Student: How does a binder grip a surface where small hydrophobic patches lie among charged side chains and exposed backbone? That is the problem on this target, DNA-directed RNA polymerase subunit omega from a Chthoniobacterales bacterium.

The target sequence is: MNPMLLEKARETVGNDKILVNLVSRRVRQLNATSRPLVEVEPGMGFIDIALKEIGEGKLSARGRAADSAAAA

The starting nanobody is: QVQLQESGGGLVQPGGSLRLSCAASGSISSNNAMGWYRQTPGNQRELVATISIRGSTYYADSLKGRFTISRENAENTVYLQMNSLKPEDTAIYYCKYQEFSEEEGVVDYWGQGTQVTVSS

Structure prediction before any mutation:
Amino acid sequence: MNPMLLEKARETVGNDKILVNLVSRRVRQLNATSRPLVEVEPGMGFIDIALKEIGEGKLSARGRAADSAAAA
Amino acid sequence: QVQLQESGGGLVQPGGSLRLSCAASGSISSNNAMGWYRQTPGNQRELVATISIRGSTYYADSLKGRFTISRENAENTVYLQMNSLKPEDTAIYYCKYQEFSEEEGVVDYWGQGTQVTVSS
């Protein structure tokens, strides 16, 4: 497990219980043939891939359109 | 629900600067990150920069340090300062609000986008 990727992901999420749940869920998806959302470097396991996805802001479960506050 | 208000886009000459703003309102999570993506016609949406509520930042390598992301937590507003703009920076820029929870995992909210045009 890459400590730099872990630290970045921890700073991004701000709560270790949430982070563990996100990583666990994503690793299960990756193990079930989901495609990585980041460039995979040699030696990266699924945990490192998930941490990198979180830290780069690329991990997304479902997108929702936010309402605009401005009237046109 | 979360509402996003983007502003600051427009037309600028090469070498110029723009500052984008995106204010989030509504049910704001205590664990969130905000950021900017951009998209040109016919291409996938590309990450530009993100910043977490704790101030941790990530930038796409392609920016070469020309862009700076910041946020004002009291107003849940994210800014993107874009300097030394080039024609290839022309795109629709989308604000993203990303919240993290044990129950739902990651939930992304997207703004409507603001056009940035750098004319050569």
């Amino acid at each position: 497990m890459n400590p730099m990727l872990l630290e970045k992901a921890r700073e991004t999420v701000g709560n270790d219980k949430i982070l563990v749940n996100l990583v666990s869920r994503r690793v299960r998806q990756l193990n079930a043939t989901s495609r990585p959302l980041v460039e995979v470097e040699p030696g990266m396991g699924f945990i490192d891939i998930a941490l990198k996805e979180i830290g780069e802001g690329k991990l997304s479960a479902r997108g929702r359109a936010a309402d605009s506050a401005a009237a046109a | 629900q979360v509402q996003l208000q983007e502003s600051g886009g427009g037309l600028v000459q090469p070498g110029g600067s723009l500052r984008l703003s995106c204010a989030a309102s509504g049910s704001i999570s205590s664990n969130n990150a905000m950021g900017w993506y951009r998209q040109t016609p016919g291409n996938q949406r590309e990450l530009v920069a993100t910043i977490s509520i704790r101030g941790s930042t990530y930038y796409a390598d392609s920016l070469k340090g020309r862009f700076t992301i910041s946020r004002e937590n009291a107003e849940n507003t994210v800014y993107l300062q874009m300097n030394s703009l080039k024609p290839e920076d022309t795109a629709i820029y989308y604000c993203k609000y990303q919240e993290f929870s044990e129950e739902e995992g990651v939930v992304d909210y997207w703004g409507q986008g603001t056009q940035v045009t750098v004319s050569s």

Tutor: It has to cover nonpolar surface while offering partners to the polar groups it takes out of water. Every structure and binding effect we discuss comes from computation rather than measurement. Residues are numbered sequentially along each chain, not by an antibody scheme, and CDR1 to CDR3 are the nanobody's variable loops.

Student: With the starting design as the running best, what does tyrosine 58 to asparagine do in CDR2?

Tutor: Predicted affinity is about the same. The tyrosine hydrogen-bonds to the target's Glu56 and rests against it, whereas asparagine lies against the target's Lys8. One contact may compensate for the other. Tyrosine stays.

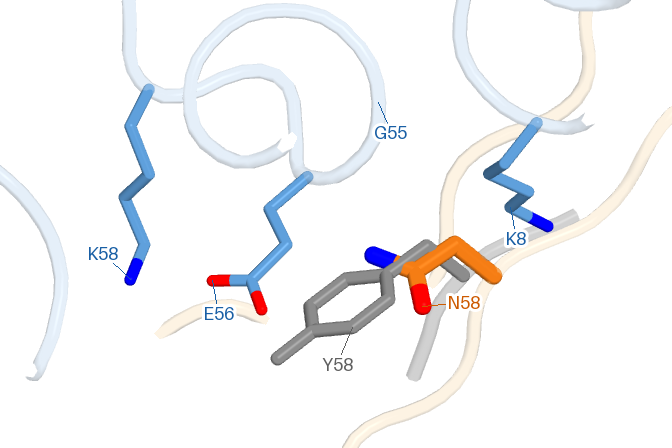
Tyrosine 58 to asparagine, with the old side chain gray, the new one orange, and target Lys8, Gly55, Glu56 and Lys58 blue. Dashes in these pictures mark polar contacts in a single prediction; the discussion ignores those that don't recur across predictions.

Student: What about phenylalanine 100 to tyrosine, in CDR3?

Tutor: Expected affinity hardly moves, so the swap is not kept. Either ring sits against the target's Thr12, Val13 and Leu22, although the binder's Ser56 loses its hydrogen bond to target Glu11. This helical patch seems to accept the hydroxyl without rewarding it.

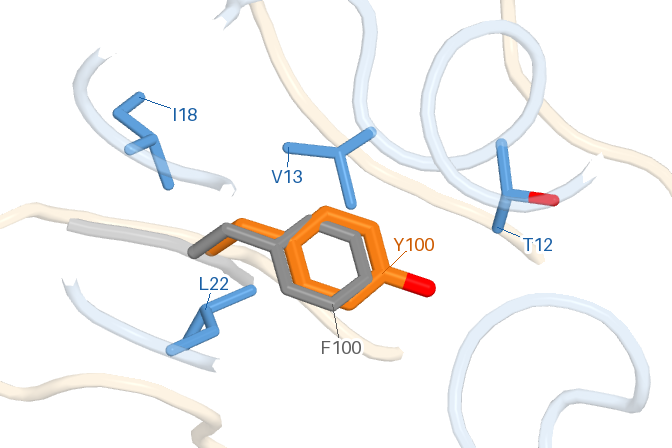
Phenylalanine 100 to tyrosine, beside target Thr12, Val13, Ile18 and Leu22.

Student: And serine 56 to aspartate, in CDR2?

Tutor: That is expected to reduce affinity. Serine hydrogen-bonds to the target's Lys8 and Glu11, while the mutant has no reliably modelled binding position. A negative charge might suit the lysine, but it plausibly repels the glutamate.

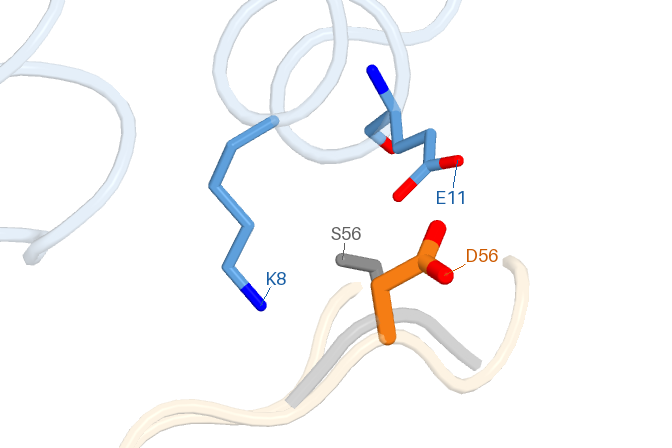
Serine 56 to aspartate, with target Lys8 and Glu11.

Student: How does valine 107 to leucine fare in CDR3?

Tutor: Predicted affinity is essentially unchanged. Neither side chain keeps a lasting contact with the target here, so the extra carbon apparently has little to bury. The starting design remains the running best.

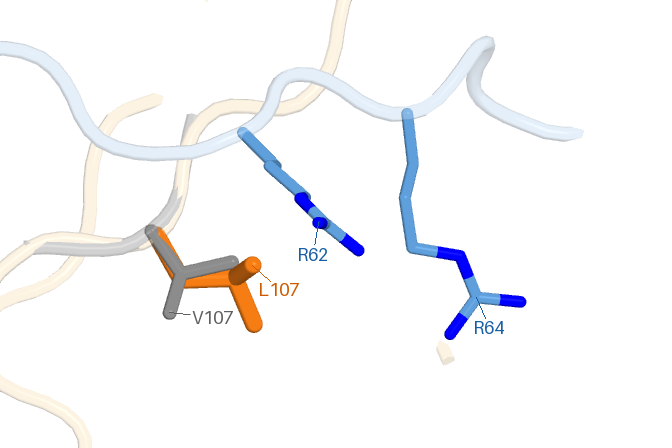
Valine 107 to leucine, with target Arg62 and Arg64.

Student: Suppose we shorten a CDR3 acid, glutamate 102 to aspartate?

Tutor: The mutant is expected to bind about as well. Glutamate lies along the target's Lys17 and Ile18; aspartate keeps Ile18 and trades Lys17 for a hydrogen bond to target Asn21. The binder's Arg54 also meets target Glu11. These exchanges bring no clear benefit, so glutamate stays.

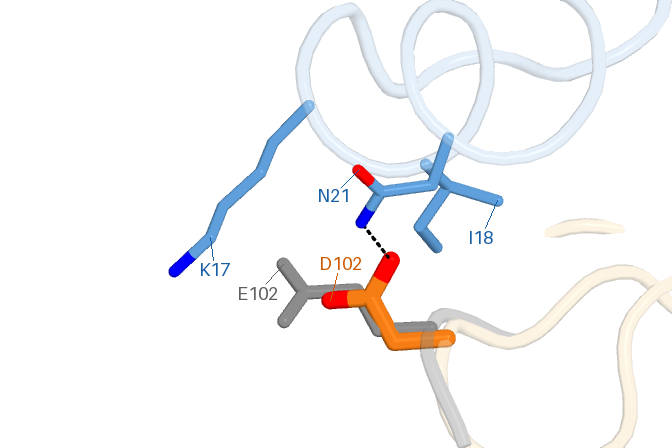
Glutamate 102 to aspartate, near target Lys17, Ile18 and Asn21.

Student: What happens with serine 52 to leucine, in CDR2?

Tutor: Predicted affinity is lower. Serine hydrogen-bonds to the backbone of the target's Glu11 and nestles against Thr12 beside it. With leucine, the complex cannot be modelled with confidence. Its side chain cannot make that bond and is probably too bulky for so close an approach.

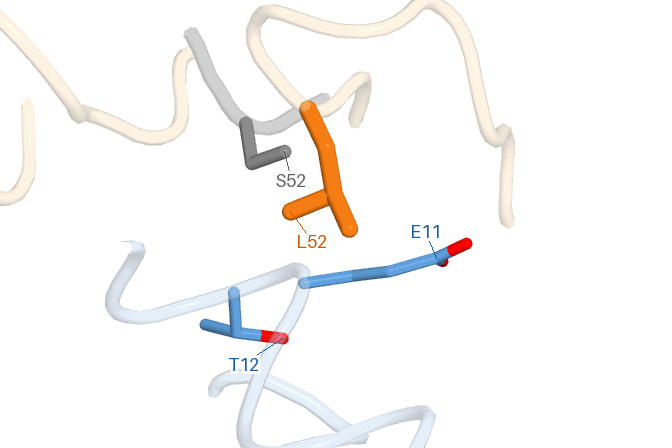
Serine 52 to leucine, beside target Glu11 and Thr12.

Student: And alanine 33 to leucine, in CDR1?

Tutor: This swap is expected to enhance affinity, and the mutant becomes the running best. Alanine has no consistent contact, but leucine reaches the target's Thr12 and Gly57, probably filling a gap between helix and loop.

Elsewhere, the binder's Val106 and Asp108 pick up contacts with target Ala61, while Val106 leaves target Leu22. Hydrogen bonds from binder Ser56 to target Glu11 and from binder Lys96 to target Gly57 also go.

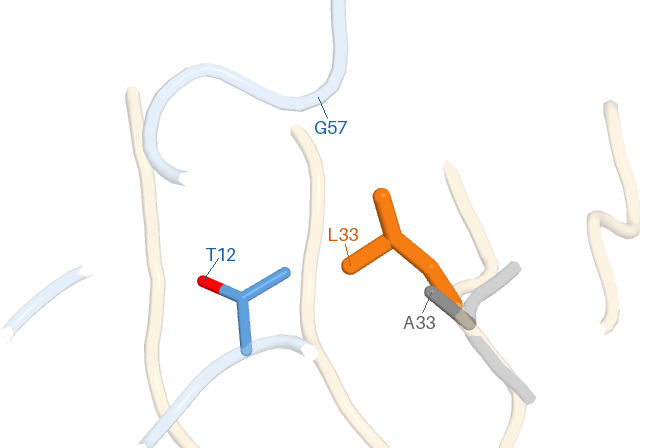
Alanine 33 to leucine, with target Thr12 and Gly57.

Student: With Leu33 in the binder, what does asparagine 31 to serine do in the same loop?

Tutor: Predicted affinity is higher, so Ser31 joins the running best. Both residues hydrogen-bond to the backbone of the target's Val13. Serine may do so with less crowding, but the contacts do not explain the gain: binder Leu33, Phe100 and Glu104 actually lose contacts with target Gly57, Thr12 and Arg25, respectively.

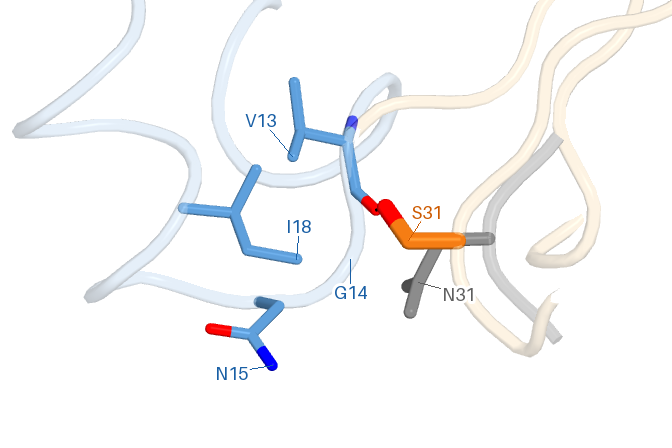
Asparagine 31 to serine, near target Val13, Gly14, Asn15 and Ile18.

Student: Back in CDR3, what about phenylalanine 100 to threonine?

Tutor: Predicted affinity is far lower. The ring covers the target's Val13 and Leu22, and without it no dependable arrangement emerges. Since tyrosine is tolerated here, the patch seems to need a large hydrophobic face, which threonine lacks.

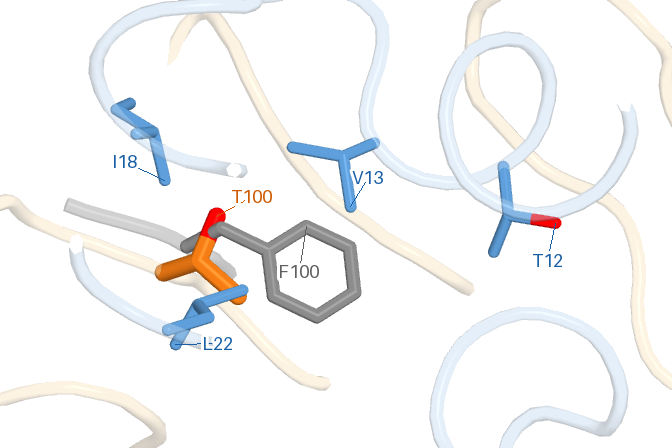
Phenylalanine 100 to threonine, with target Thr12, Val13, Ile18 and Leu22.

Student: What if CDR1 takes serine 31 to glycine?

Tutor: Expect reduced affinity. The hydrogen bond to the target's Val13 backbone disappears, and glycine only grazes that residue and Thr12. The binder's Ser52 also loses its hold on target Glu11 and Thr12, while binder Ser56 switches its hydrogen bond from target Lys8 to Glu11. Asparagine and serine both offer a side-chain donor, which may help anchor this region. Serine stays.

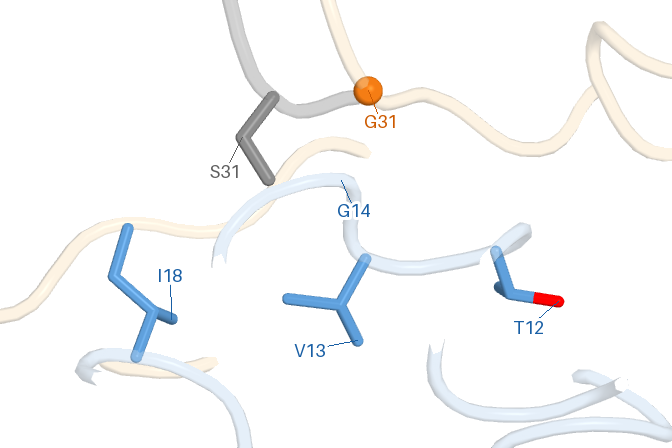
Serine 31 to glycine, near target Thr12, Val13, Gly14 and Ile18.

Student: How about lysine 96 to tyrosine, at the base of CDR3?

Tutor: It is expected to reduce affinity sharply. Lysine only brushes the target's Gly57, Leu59 and Ser60, whereas tyrosine hydrogen-bonds to the Gly57 backbone, and binder Phe100 regains target Thr12. However, the binder's Asp108 loses its bonds to the backbone of target Ala61 and Arg64, and binder Ser56 slips off target Glu11. The ring may gain its bond by displacing more valuable ones.

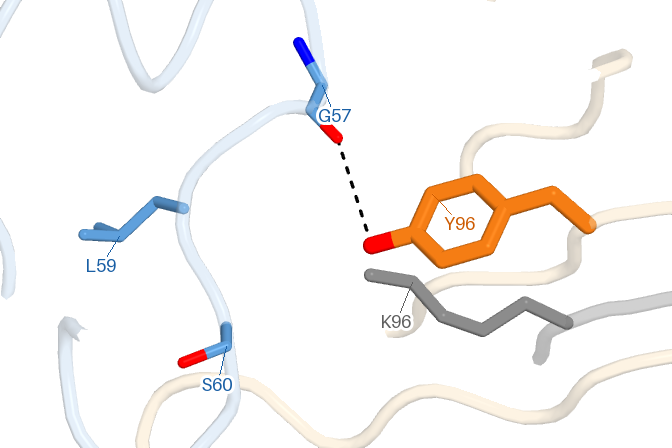
Lysine 96 to tyrosine, beside target Gly57, Leu59 and Ser60.

Student: What does threonine 57 to phenylalanine do in CDR2?

Tutor: The mutant has higher predicted affinity and becomes the running best. Either residue bonds to the target's Lys8 through its own backbone, and the ring adds no direct contact. Instead, binder Leu33 regains target Gly57, binder Arg54 bonds to the backbone of target Gly14, and binder Tyr58 meets target Lys58. The benefit may be indirect, through how the loop settles.

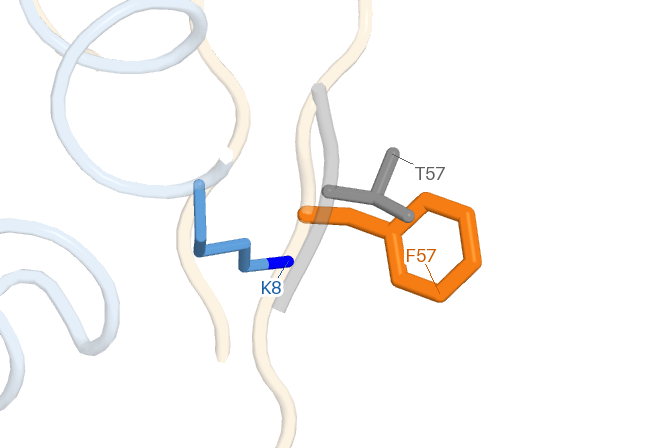
Threonine 57 to phenylalanine, with target Lys8.

Student: Next door, what about tyrosine 58 to phenylalanine?

Tutor: No real change in affinity is predicted. The hydrogen bond to the target's Glu56 goes, but the ring still lies against target Glu56 and Lys58. Farther off, binder Val106 leaves target Ala61. The hydroxyl looks dispensable, though the running best keeps it.

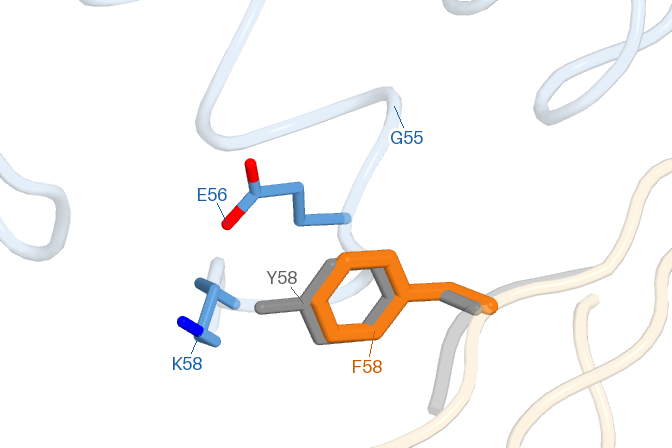
Tyrosine 58 to phenylalanine, near target Gly55, Glu56 and Lys58.

Student: And glutamate 104 to tyrosine, in CDR3?

Tutor: Predicted affinity stays roughly level, and glutamate is retained. Its salt bridge with the target's Arg64 is lost, and tyrosine finds no stable partner. Binder Asp108 replaces Val106 against target Ala61, and binder Trp110 loses its backbone bond to target Ala66. Exposed salt bridges often contribute little because water competes for both charges, which may apply here.

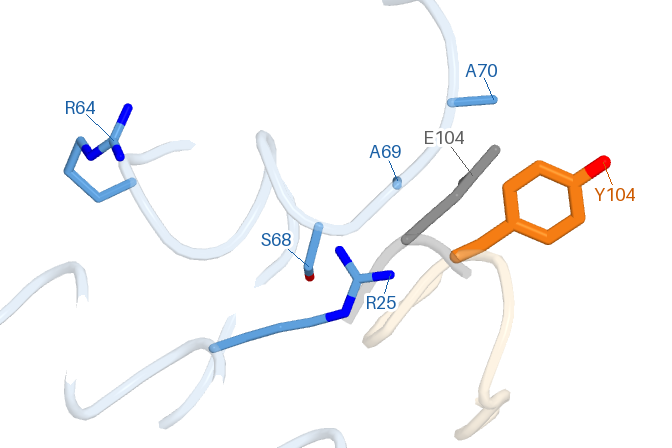
Glutamate 104 to tyrosine, with target Arg25, Arg64, Ser68, Ala69 and Ala70.

Student: Returning to CDR2, how does tyrosine 58 to glutamine fare?

Tutor: Much lower affinity is predicted. Glutamine still touches the target's Glu56, but loses the hydrogen bond and the contact with target Lys58. Binder Leu33, Leu47 and Trp110 also lose contacts with target Gly57, Lys58 and Ala66, respectively.

Blaming the missing ring is tempting, yet asparagine is tolerated in the starting design. The intervening swaps or the amides' different lengths might matter; the contacts do not settle it.

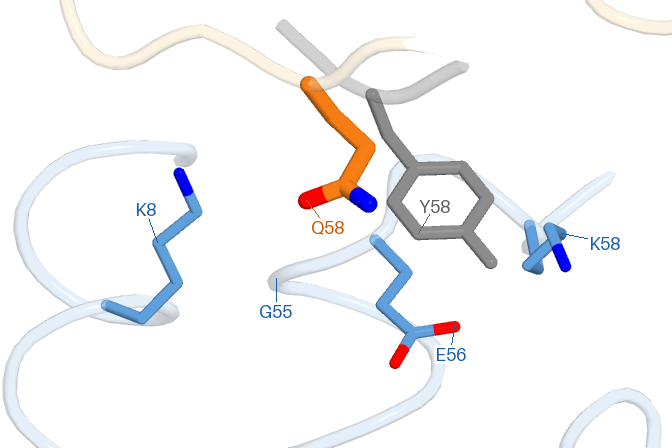
Tyrosine 58 to glutamine, near target Lys8, Gly55, Glu56 and Lys58.

Student: What about leucine 33 to phenylalanine, in CDR1?

Tutor: That is expected to reduce affinity greatly. Leucine spans the target's Thr12 and Gly57, whereas the mutant cannot be placed convincingly on the target. The space appears limited: alanine underfills it, leucine fits, and a rigid ring overfills it.

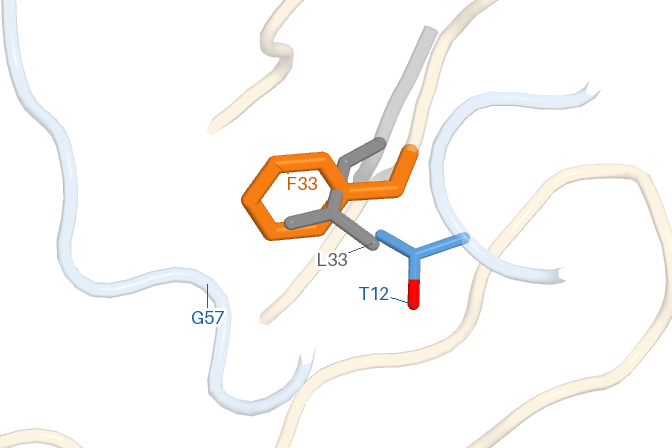
Leucine 33 to phenylalanine, with target Thr12 and Gly57.

Student: And threonine 50 to arginine, in CDR2?

Tutor: Predicted affinity is much lower. Threonine skims the target's Glu56 and Gly57, and arginine merely extends that faint contact to Gly55, forming no salt bridge. Binder Leu33, Leu47 and Arg54 lose their packing against target Gly57, Lys58 and Glu11, respectively. The long, charged side chain probably disturbs its neighbours.

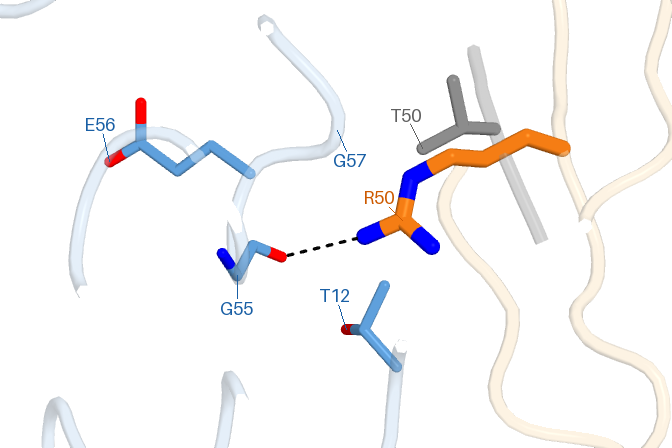
Threonine 50 to arginine, near target Thr12, Gly55, Glu56 and Gly57.

Student: What does glycine 105 to glutamate do in CDR3?

Tutor: The swap is expected to reduce affinity. Glycine scarcely meets the target's Leu22 and Arg25, while glutamate presses against both and forms a salt bridge with the arginine. But the backbones of binder Glu102 and Glu103 lose their hydrogen bonds to that same arginine. Glycine may permit a loop shape worth more than the charge pair.

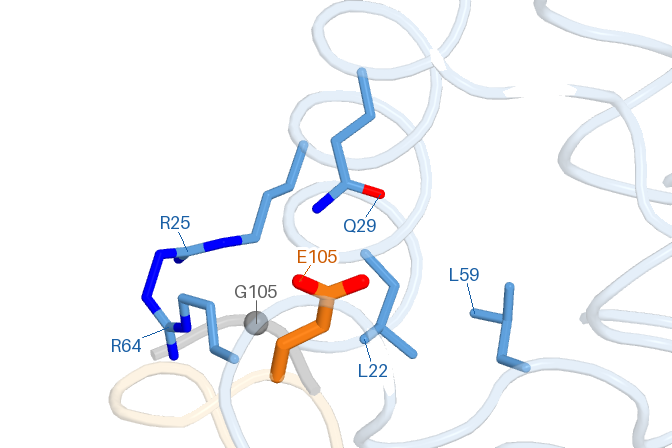
Glycine 105 to glutamate, with target Leu22, Arg25, Gln29, Leu59 and Arg64.

Student: How about glutamine 98 to valine, also in CDR3?

Tutor: This mutant's predicted affinity is lower. Glutamine hydrogen-bonds to the backbone of the target's Leu59, which valine hardly reaches. Binder Phe100 gains contact with that leucine, but binder Leu33, Arg54 and Val106 lose packing against target Gly57, Glu11 and Ser60, respectively. Glutamine's reach and polar tip both probably matter.

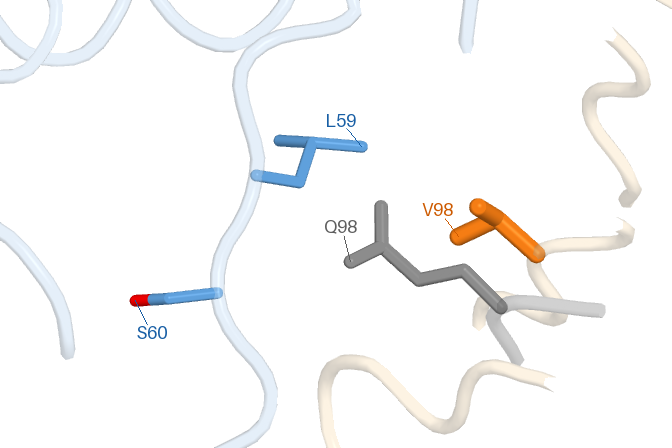
Glutamine 98 to valine, beside target Leu59 and Ser60.

Student: Which design comes out best overall?

Tutor: The one carrying alanine 33 to leucine, asparagine 31 to serine and threonine 57 to phenylalanine. Its predicted affinity is far higher than the starting design's, though confidence in the modelled interface is only moderate.

Its sequence is: QVQLQESGGGLVQPGGSLRLSCAASGSISSSNLMGWYRQTPGNQRELVATISIRGSFYYADSLKGRFTISRENAENTVYLQMNSLKPEDTAIYYCKYQEFSEEEGVVDYWGQGTQVTVSS

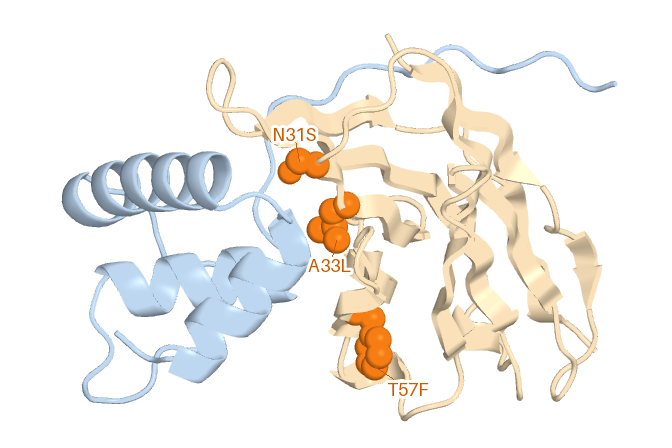
The whole final complex, with the target pale blue, the binder pale orange, and side chains that differ from the start as orange spheres.

Student: So what does this target want from a binder?

Tutor: The predictions favor hydrophobic side chains sized to their sites: leucine at binder position 33, between target Thr12 and Gly57, and an aromatic ring at binder position 100, over target Val13 and Leu22. In CDR2 they favor phenylalanine at 57, apparently indirectly, and accept tyrosine or phenylalanine at 58.

They also favor partners for exposed backbone, with binder Ser31, Ser52 and Gln98 bonding to target Val13, Glu11 and Leu59, respectively. Binder Ser56 bonds to the target's Lys8, and the binder's Asp108 to Trp110 stretch holds the target's loop from Ala61 to Ala66, although no swap tests that stretch directly. Binder positions 102, 104 and 107 tolerate the replacements tried.

On the binder, the predictions argue against bulk at 50 and 52, a ring at 33 or 96, and acids at 56 or 105, as well as glycine at 31, glutamine at 58, valine at 98 and threonine at 100. They favor preserving the surrounding packing and backbone bonds over adding a hydrogen bond or salt bridge at their expense.